Q: What is the target?

A: It is a protein from Croceimicrobium annotated as an antibiotic biosynthesis monooxygenase, possibly just one domain of it. The binder is a nanobody.

Q: Here is the target sequence: MGCLEASKCLNFPSKSAIYCLVYRFEVKADSEARFLEAWKELTLLFREHCGGLGSRIHWDSQGHFFAYAQWPDQETRERASDLLPASAQAWRSQMTESCLKIETVLEGEMEIDLLT

And here is the starting nanobody: EVQLVESGGGLVQPGGSLRLSCAASGVTFGNNLTGWFRQAPGKGREFVATHLSYGTNSRTNYADSVKGRFTISRDNAGNSVYLQMNSLRAEDTAVYYCLFLGLGASSSDSGGNYWGQGTQVTVSS

Predicted structure:
Amino acid sequence: MGCLEASKCLNFPSKSAIYCLVYRFEVKADSEARFLEAWKELTLLFREHCGGLGSRIHWDSQGHFFAYAQWPDQETRERASDLLPASAQAWRSQMTESCLKIETVLEGEMEIDLLT
Amino acid sequence: EVQLVESGGGLVQPGGSLRLSCAASGVTFGNNLTGWFRQAPGKGREFVATHLSYGTNSRTNYADSVKGRFTISRDNAGNSVYLQMNSLRAEDTAVYYCLFLGLGASSSDSGGNYWGQGTQVTVSS
Repeated sequence: MGCLEASKCLNFPSKSAIYCLVYRFEVKADSEARFLEAWKELTLLFREHCGGLGSRIHWDSQGHFFAYAQWPDQETRERASDLLPASAQAWRSQMTESCLKIETVLEGEMEIDLLT
Repeated sequence: EVQLVESGGGLVQPGGSLRLSCAASGVTFGNNLTGWFRQAPGKGREFVATHLSYGTNSRTNYADSVKGRFTISRDNAGNSVYLQMNSLRAEDTAVYYCLFLGLGASSSDSGGNYWGQGTQVTVSS
């Protein structure tokens, strides 16, 4: 698509809708190290093999973890499990075994990014 | 190469104190979890204390059996992790292992999960 009026309309790149998720992890009292190891390794595999843009993990005042994760779009996130290498299964099991509960709290598209 | 070397174990009477040290080389002490685990004869390895570091913040966590008696600390300048053990009891007798878990998106030279060789702590009268 072109715009003949250069000052008002330009060819823009395809809209990028960075897709974000927030997870909550209720981690067993004696399993914090096992959980963080598995979470880290899975995050790295998502970045390396699945197009993930990374994640941050946080400690909340109630003694639980929250993680914020970014993806280029929702489709890429939805395909991620199909793209993970077989080695990810052991880490997935270690993460779930370390937790009493894992939940997706929020998901959505990034509207404005001021974290630069 | 990553190496963790524990020291400071020994024989001590009940009520006594010991300070364990874990000297780390080949690691970056940025975003990481360090900690102490122990294993008594015939039992599995159990959590004692962890020190989670991220940015300028840190958080410690302790097993219920050691709260108020043990303190984990870290010296970033010396690349060392410590466990101050006070009011020792016979049930604290175990081999104590240092753990380092790299949690940054760092290069391969400082990431991963590493254990030391252990140091024996014996609490006996």

Where do they meet?

A: Mainly along a target helix bearing E32, A33, L36, E37 and K40, with loop residue D30 and strand residue W59 nearby. Numbering is sequential along each chain, with no antibody scheme. All structures and effects here come from computed models of the interface, not from measurements.

Q: Is L101R, in the nanobody's CDR3, predicted to enhance binding?

A: No, it reduces predicted binding. The leucine rests against the target's L36 and E37, whereas the arginine variant cannot be placed reliably. Arginine could in principle pair with E37, but losing a compact nonpolar contact probably matters more. The starting design remains the incumbent, the best so far.

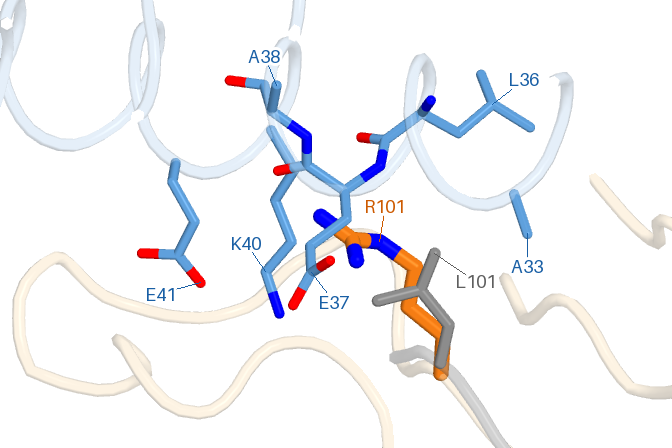
L101R laid onto the earlier pose, with the old side chain gray, the new one orange and target residues, including L36 and E37, blue. In every panel, a dashed line is a polar contact in that particular model; the discussion ignores those that don't recur across predictions.

Q: Does G104T, also in CDR3, impair predicted binding?

A: No, it improves it. Glycine and threonine alike only graze the target's K40. The gains lie elsewhere: the binder's G111 backbone hydrogen-bonds to K40, and its N113 to K40 and E41. Threonine allows fewer backbone conformations than glycine, so it may settle the loop in a useful shape. This design becomes the incumbent.

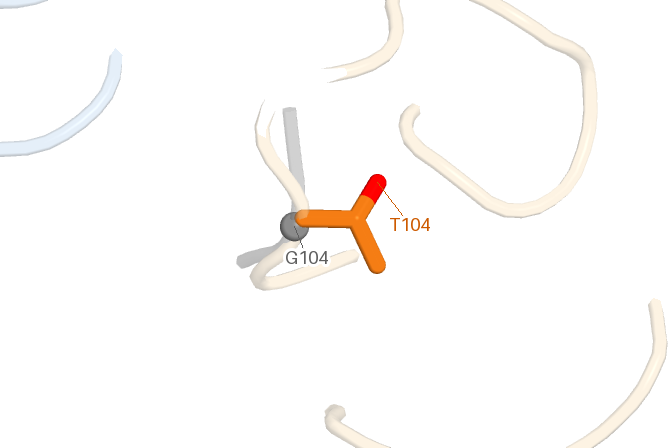
G104T, with no target residue close enough to be drawn.

Q: Is L52N in CDR2, together with N113Q, beneficial, detrimental or neutral?

A: Strongly detrimental in the prediction. The binder's L52 lies against the target's L36 and W59, and N113 bonds to K40 and E41; the variant has no dependable placement. A polar amide may suit that hydrophobic patch poorly, or glutamine may overshoot the hydrogen bonds, but the two cannot be separated. Neither is kept.

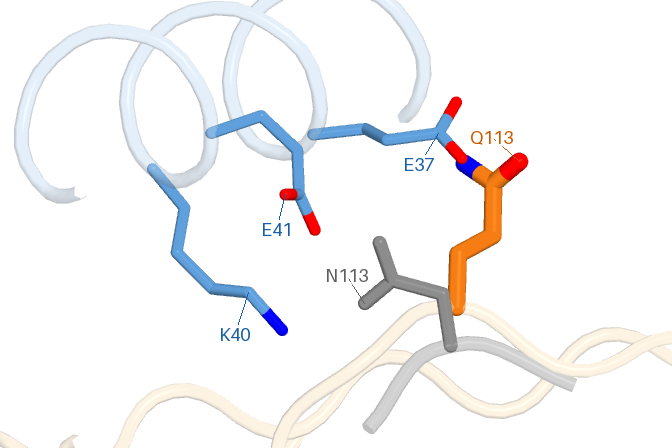
N113Q laid onto the earlier pose, near target E37, K40 and E41.

Q: Does L101K with N113H enhance modelled binding?

A: No, it reduces it greatly. The model finds no convincing arrangement to replace the leucine's contact with target L36 and E37 or the asparagine's bonds to K40 and E41. A positive charge at 101 echoes L101R, though histidine may share the blame. The incumbent stands.

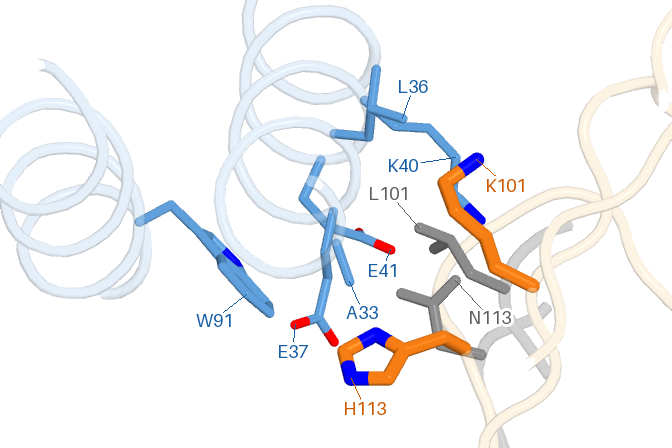
L101K and N113H laid onto the earlier pose, near target L36, E37, K40 and E41.

Q: Is L99Y with N113S, both in CDR3, expected to impair binding?

A: No, predicted binding improves. Leucine 99 just brushes the target's A33, and tyrosine brushes both A33 and E37. Serine 113 hydrogen-bonds to E37 in place of asparagine's partners, K40 and E41. The broader ring and shorter polar side chain may fit the helix better, but neither can take the credit alone. Both join G104T in the incumbent.

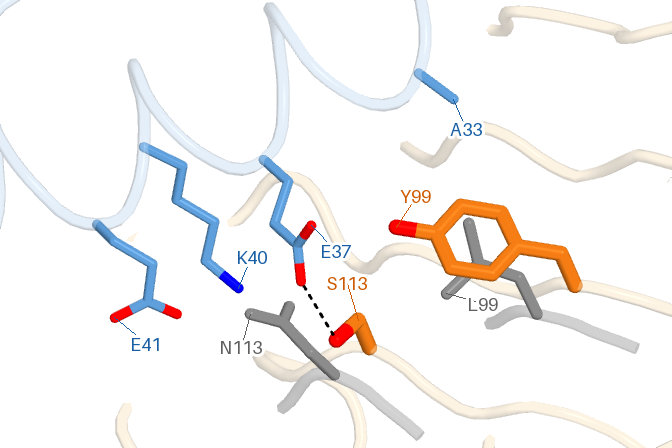
L99Y and N113S beside target A33, E37, K40 and E41.

Q: Which label fits L52F with L103F: beneficial, detrimental or neutral?

A: Detrimental, by a large predicted margin. Both leucines contact the target's L36, and L52 also meets W59. With phenylalanines, the binding position becomes uncertain. The rings are still hydrophobic, so bulk or shape is the likelier problem, at either position or both. The pair is dropped.

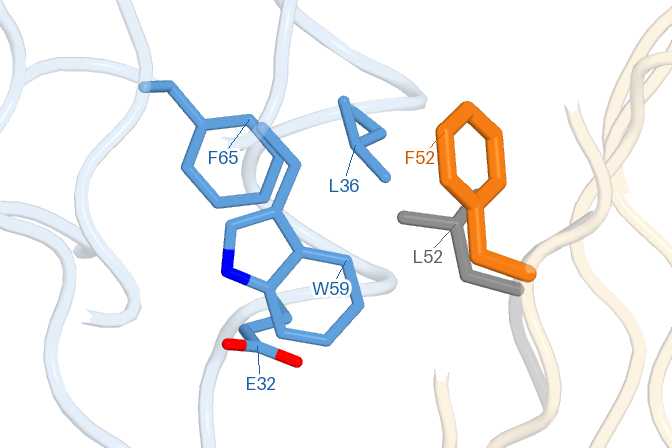
L52F near target E32, L36, W59 and F65.

Q: Does N57D, in CDR2, enhance predicted binding?

A: No, it is essentially unaltered. Neither asparagine nor aspartate makes lasting contact with the target, which probably explains why the added charge matters little. The incumbent keeps N57.

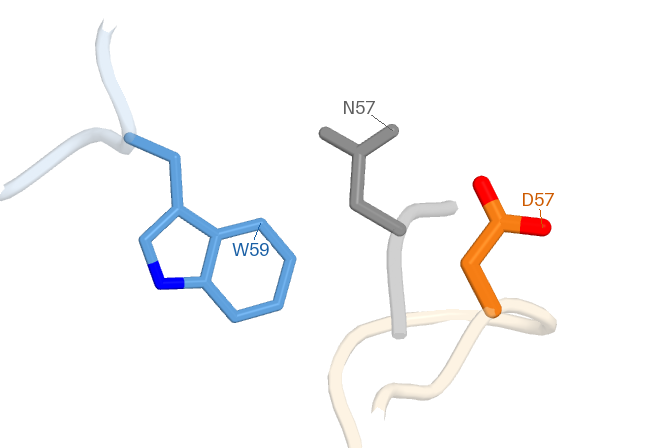
N57D with target W59.

Q: Does L52I impair binding in the model?

A: No, it improves predicted binding. Leucine touches the target's L36 and W59, while isoleucine sits against E32 and L36. The binder also loses Y54's contact with W59 and N61's hydrogen bond to the target's A29 backbone, so the contacts do not readily explain the gain. Isoleucine keeps the size and nonpolar character but branches nearer the backbone, which may fit better. It is carried forward.

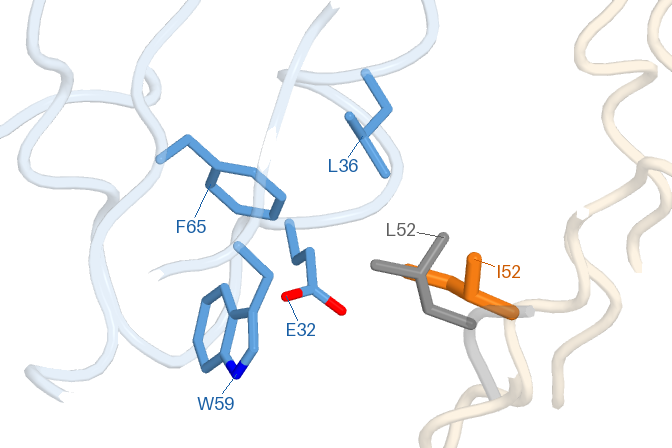
L52I beside target E32, L36, W59 and F65.

Q: How should R59Y, in CDR2, be labelled?

A: As strongly detrimental to predicted binding. The binder's arginine forms a salt bridge with the target's E32 and lies against its W59. With tyrosine, no trustworthy complex emerges. A ring could meet tryptophan but cannot supply the positive charge, which suggests the salt bridge is an anchor. R59 stays.

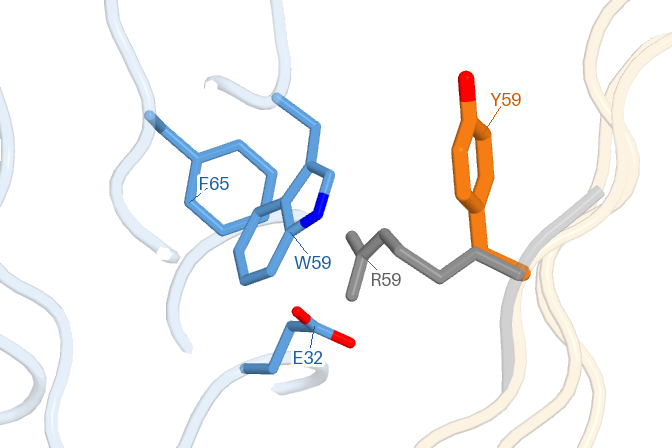
R59Y laid onto the earlier pose, near target E32, W59 and F65.

Q: Is L33Y in CDR1, with T50S in CDR2, predicted to enhance binding?

A: No, it reduces predicted binding. The binder's L33 contacts the target's A33, and tyrosine extends this to E32 and L36. Threonine 50 skims E32 and A33, serine only E32. Wider contact evidently need not mean a better fit, and it is unclear which change is responsible. Neither is retained.

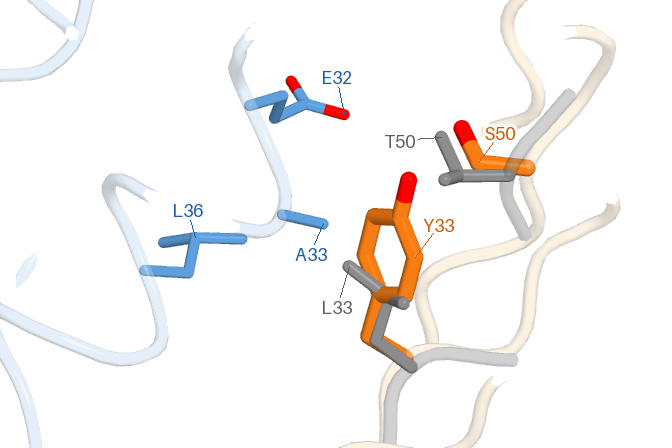
L33Y and T50S beside target E32, A33 and L36.

Q: Does L101Y impair computed binding?

A: Yes, severely. Leucine's fit against target L36 and E37 gives way to a complex that cannot be modelled with confidence. Tyrosine is uncharged, so avoiding charge is apparently not enough here; its size or hydroxyl may interfere. The incumbent keeps L101.

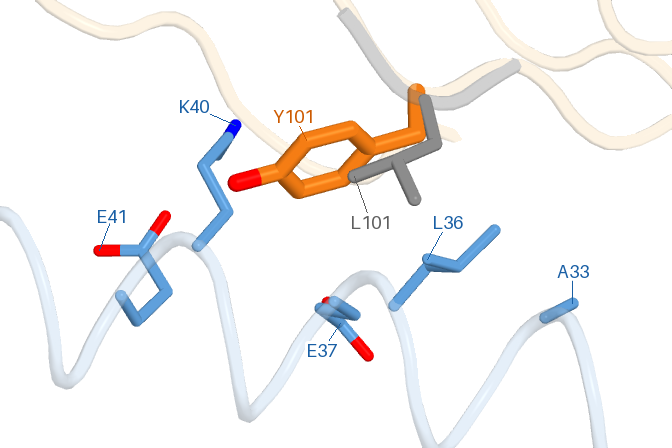
L101Y laid onto the earlier pose, near target L36, E37 and K40.

Q: Is Y99H beneficial, detrimental or neutral?

A: Detrimental, as predicted. In the current incumbent, tyrosine sits firmly against the target's A33, which histidine scarcely reaches. The smaller, more polar ring probably covers alanine's methyl group less well. Y99 remains.

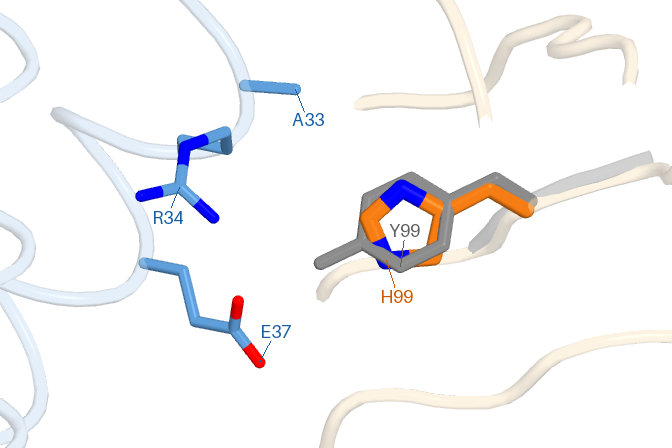
Y99H beside target A33, R34 and E37.

Q: Does G112P, in CDR3, enhance modelled binding?

A: No, it is about the same. Glycine only grazes the target's K40, while proline nestles against E37, E41 and W91. However, the binder's G111 loses its backbone hydrogen bond to K40, so gain and loss may cancel. The change is not adopted.

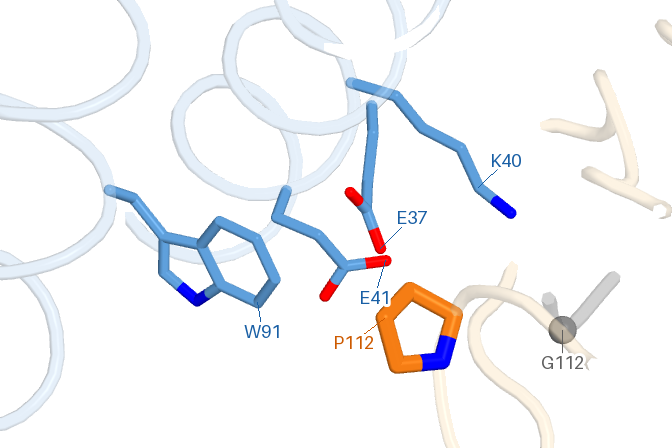
G112P beside target E37, K40, E41 and W91.

Q: Is L101F expected to impair binding?

A: Yes, predicted binding is greatly impaired. Phenylalanine keeps the contact with target L36 but not E37, and the nanobody shifts. Its L33 moves from A33 to E32 and L36, and its I52 reaches W59, while the hydrogen bonds from G102 to K40 and from S113 to E37 disappear. Even a wholly nonpolar ring fares badly, suggesting this spot needs leucine's size and shape. The incumbent holds.

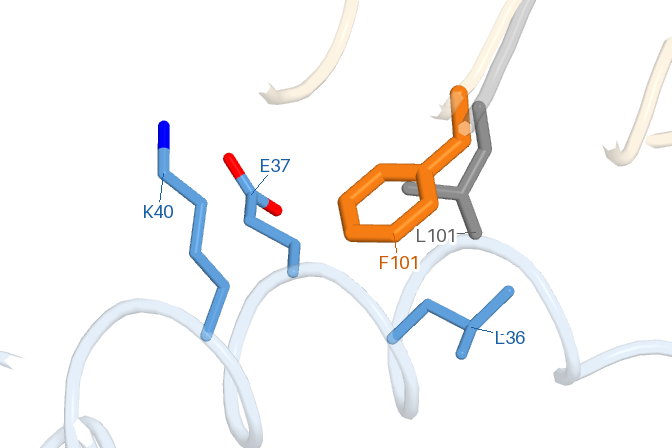
L101F with the old binder laid onto the new pose, near target L36, E37 and K40.

Q: Which label does Y99R receive?

A: Detrimental, with a large predicted loss. Arginine trades tyrosine's contact with target A33 for a salt bridge to E37. The binder's N61 gains a hydrogen bond to the A29 backbone and L103 meets L36, but its F37 comes away from A33. As with histidine, poorer coverage of A33 is a plausible cause, and the salt bridge does not compensate. The change is discarded.

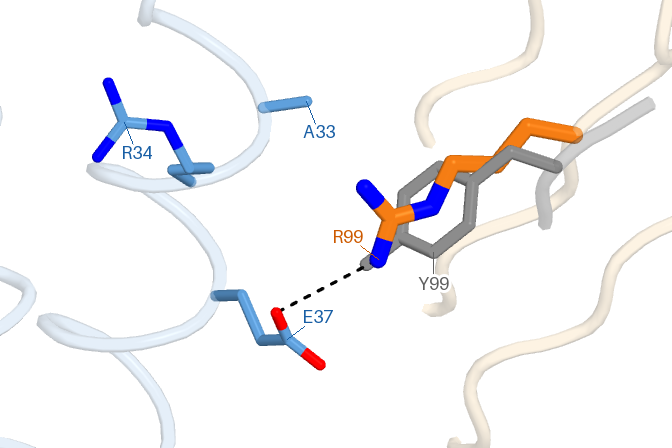
Y99R beside target A33, R34 and E37.

Q: Which design is best overall?

A: The one carrying L52I, L99Y, G104T and N113S. Its predicted binding is far better than the start's, though the modelled interface is only moderately confident.

Its sequence is: EVQLVESGGGLVQPGGSLRLSCAASGVTFGNNLTGWFRQAPGKGREFVATHISYGTNSRTNYADSVKGRFTISRDNAGNSVYLQMNSLRAEDTAVYYCYFLGLTASSSDSGGSYWGQGTQVTVSS

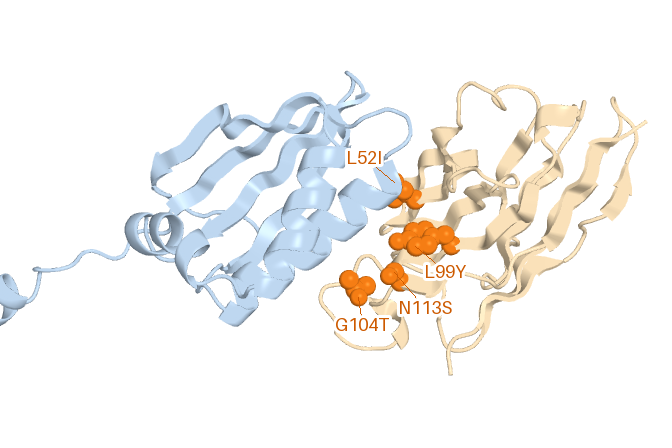
The whole final complex, with the target pale blue, the binder pale orange and side chains that differ from the start as orange spheres.

Q: What does this target want from a binder?

A: The predictions favor close-fitting nonpolar cover over the target's A33 and L36. The binder's L33, F37 and Y99 cover A33, while I52 and L101, both medium-sized aliphatic residues, meet L36. Framework F47 rests against the target's D30.

Around that core, they favor a positive side chain at binder position 59 to pair with E32, and backbone hydrogen bonds from G102 and G111 to K40. Threonine at 104 seems to help indirectly. Serine at 113 bonds to E37, though its benefit is seen only alongside Y99.

They disfavor charged or aromatic residues at 101, histidine or arginine at 99, and tyrosine at 59. Asparagine or phenylalanine at 52 is suspect, although each appears only in a pair. Above all, they warn against giving up a snug nonpolar fit just to reach a nearby charge.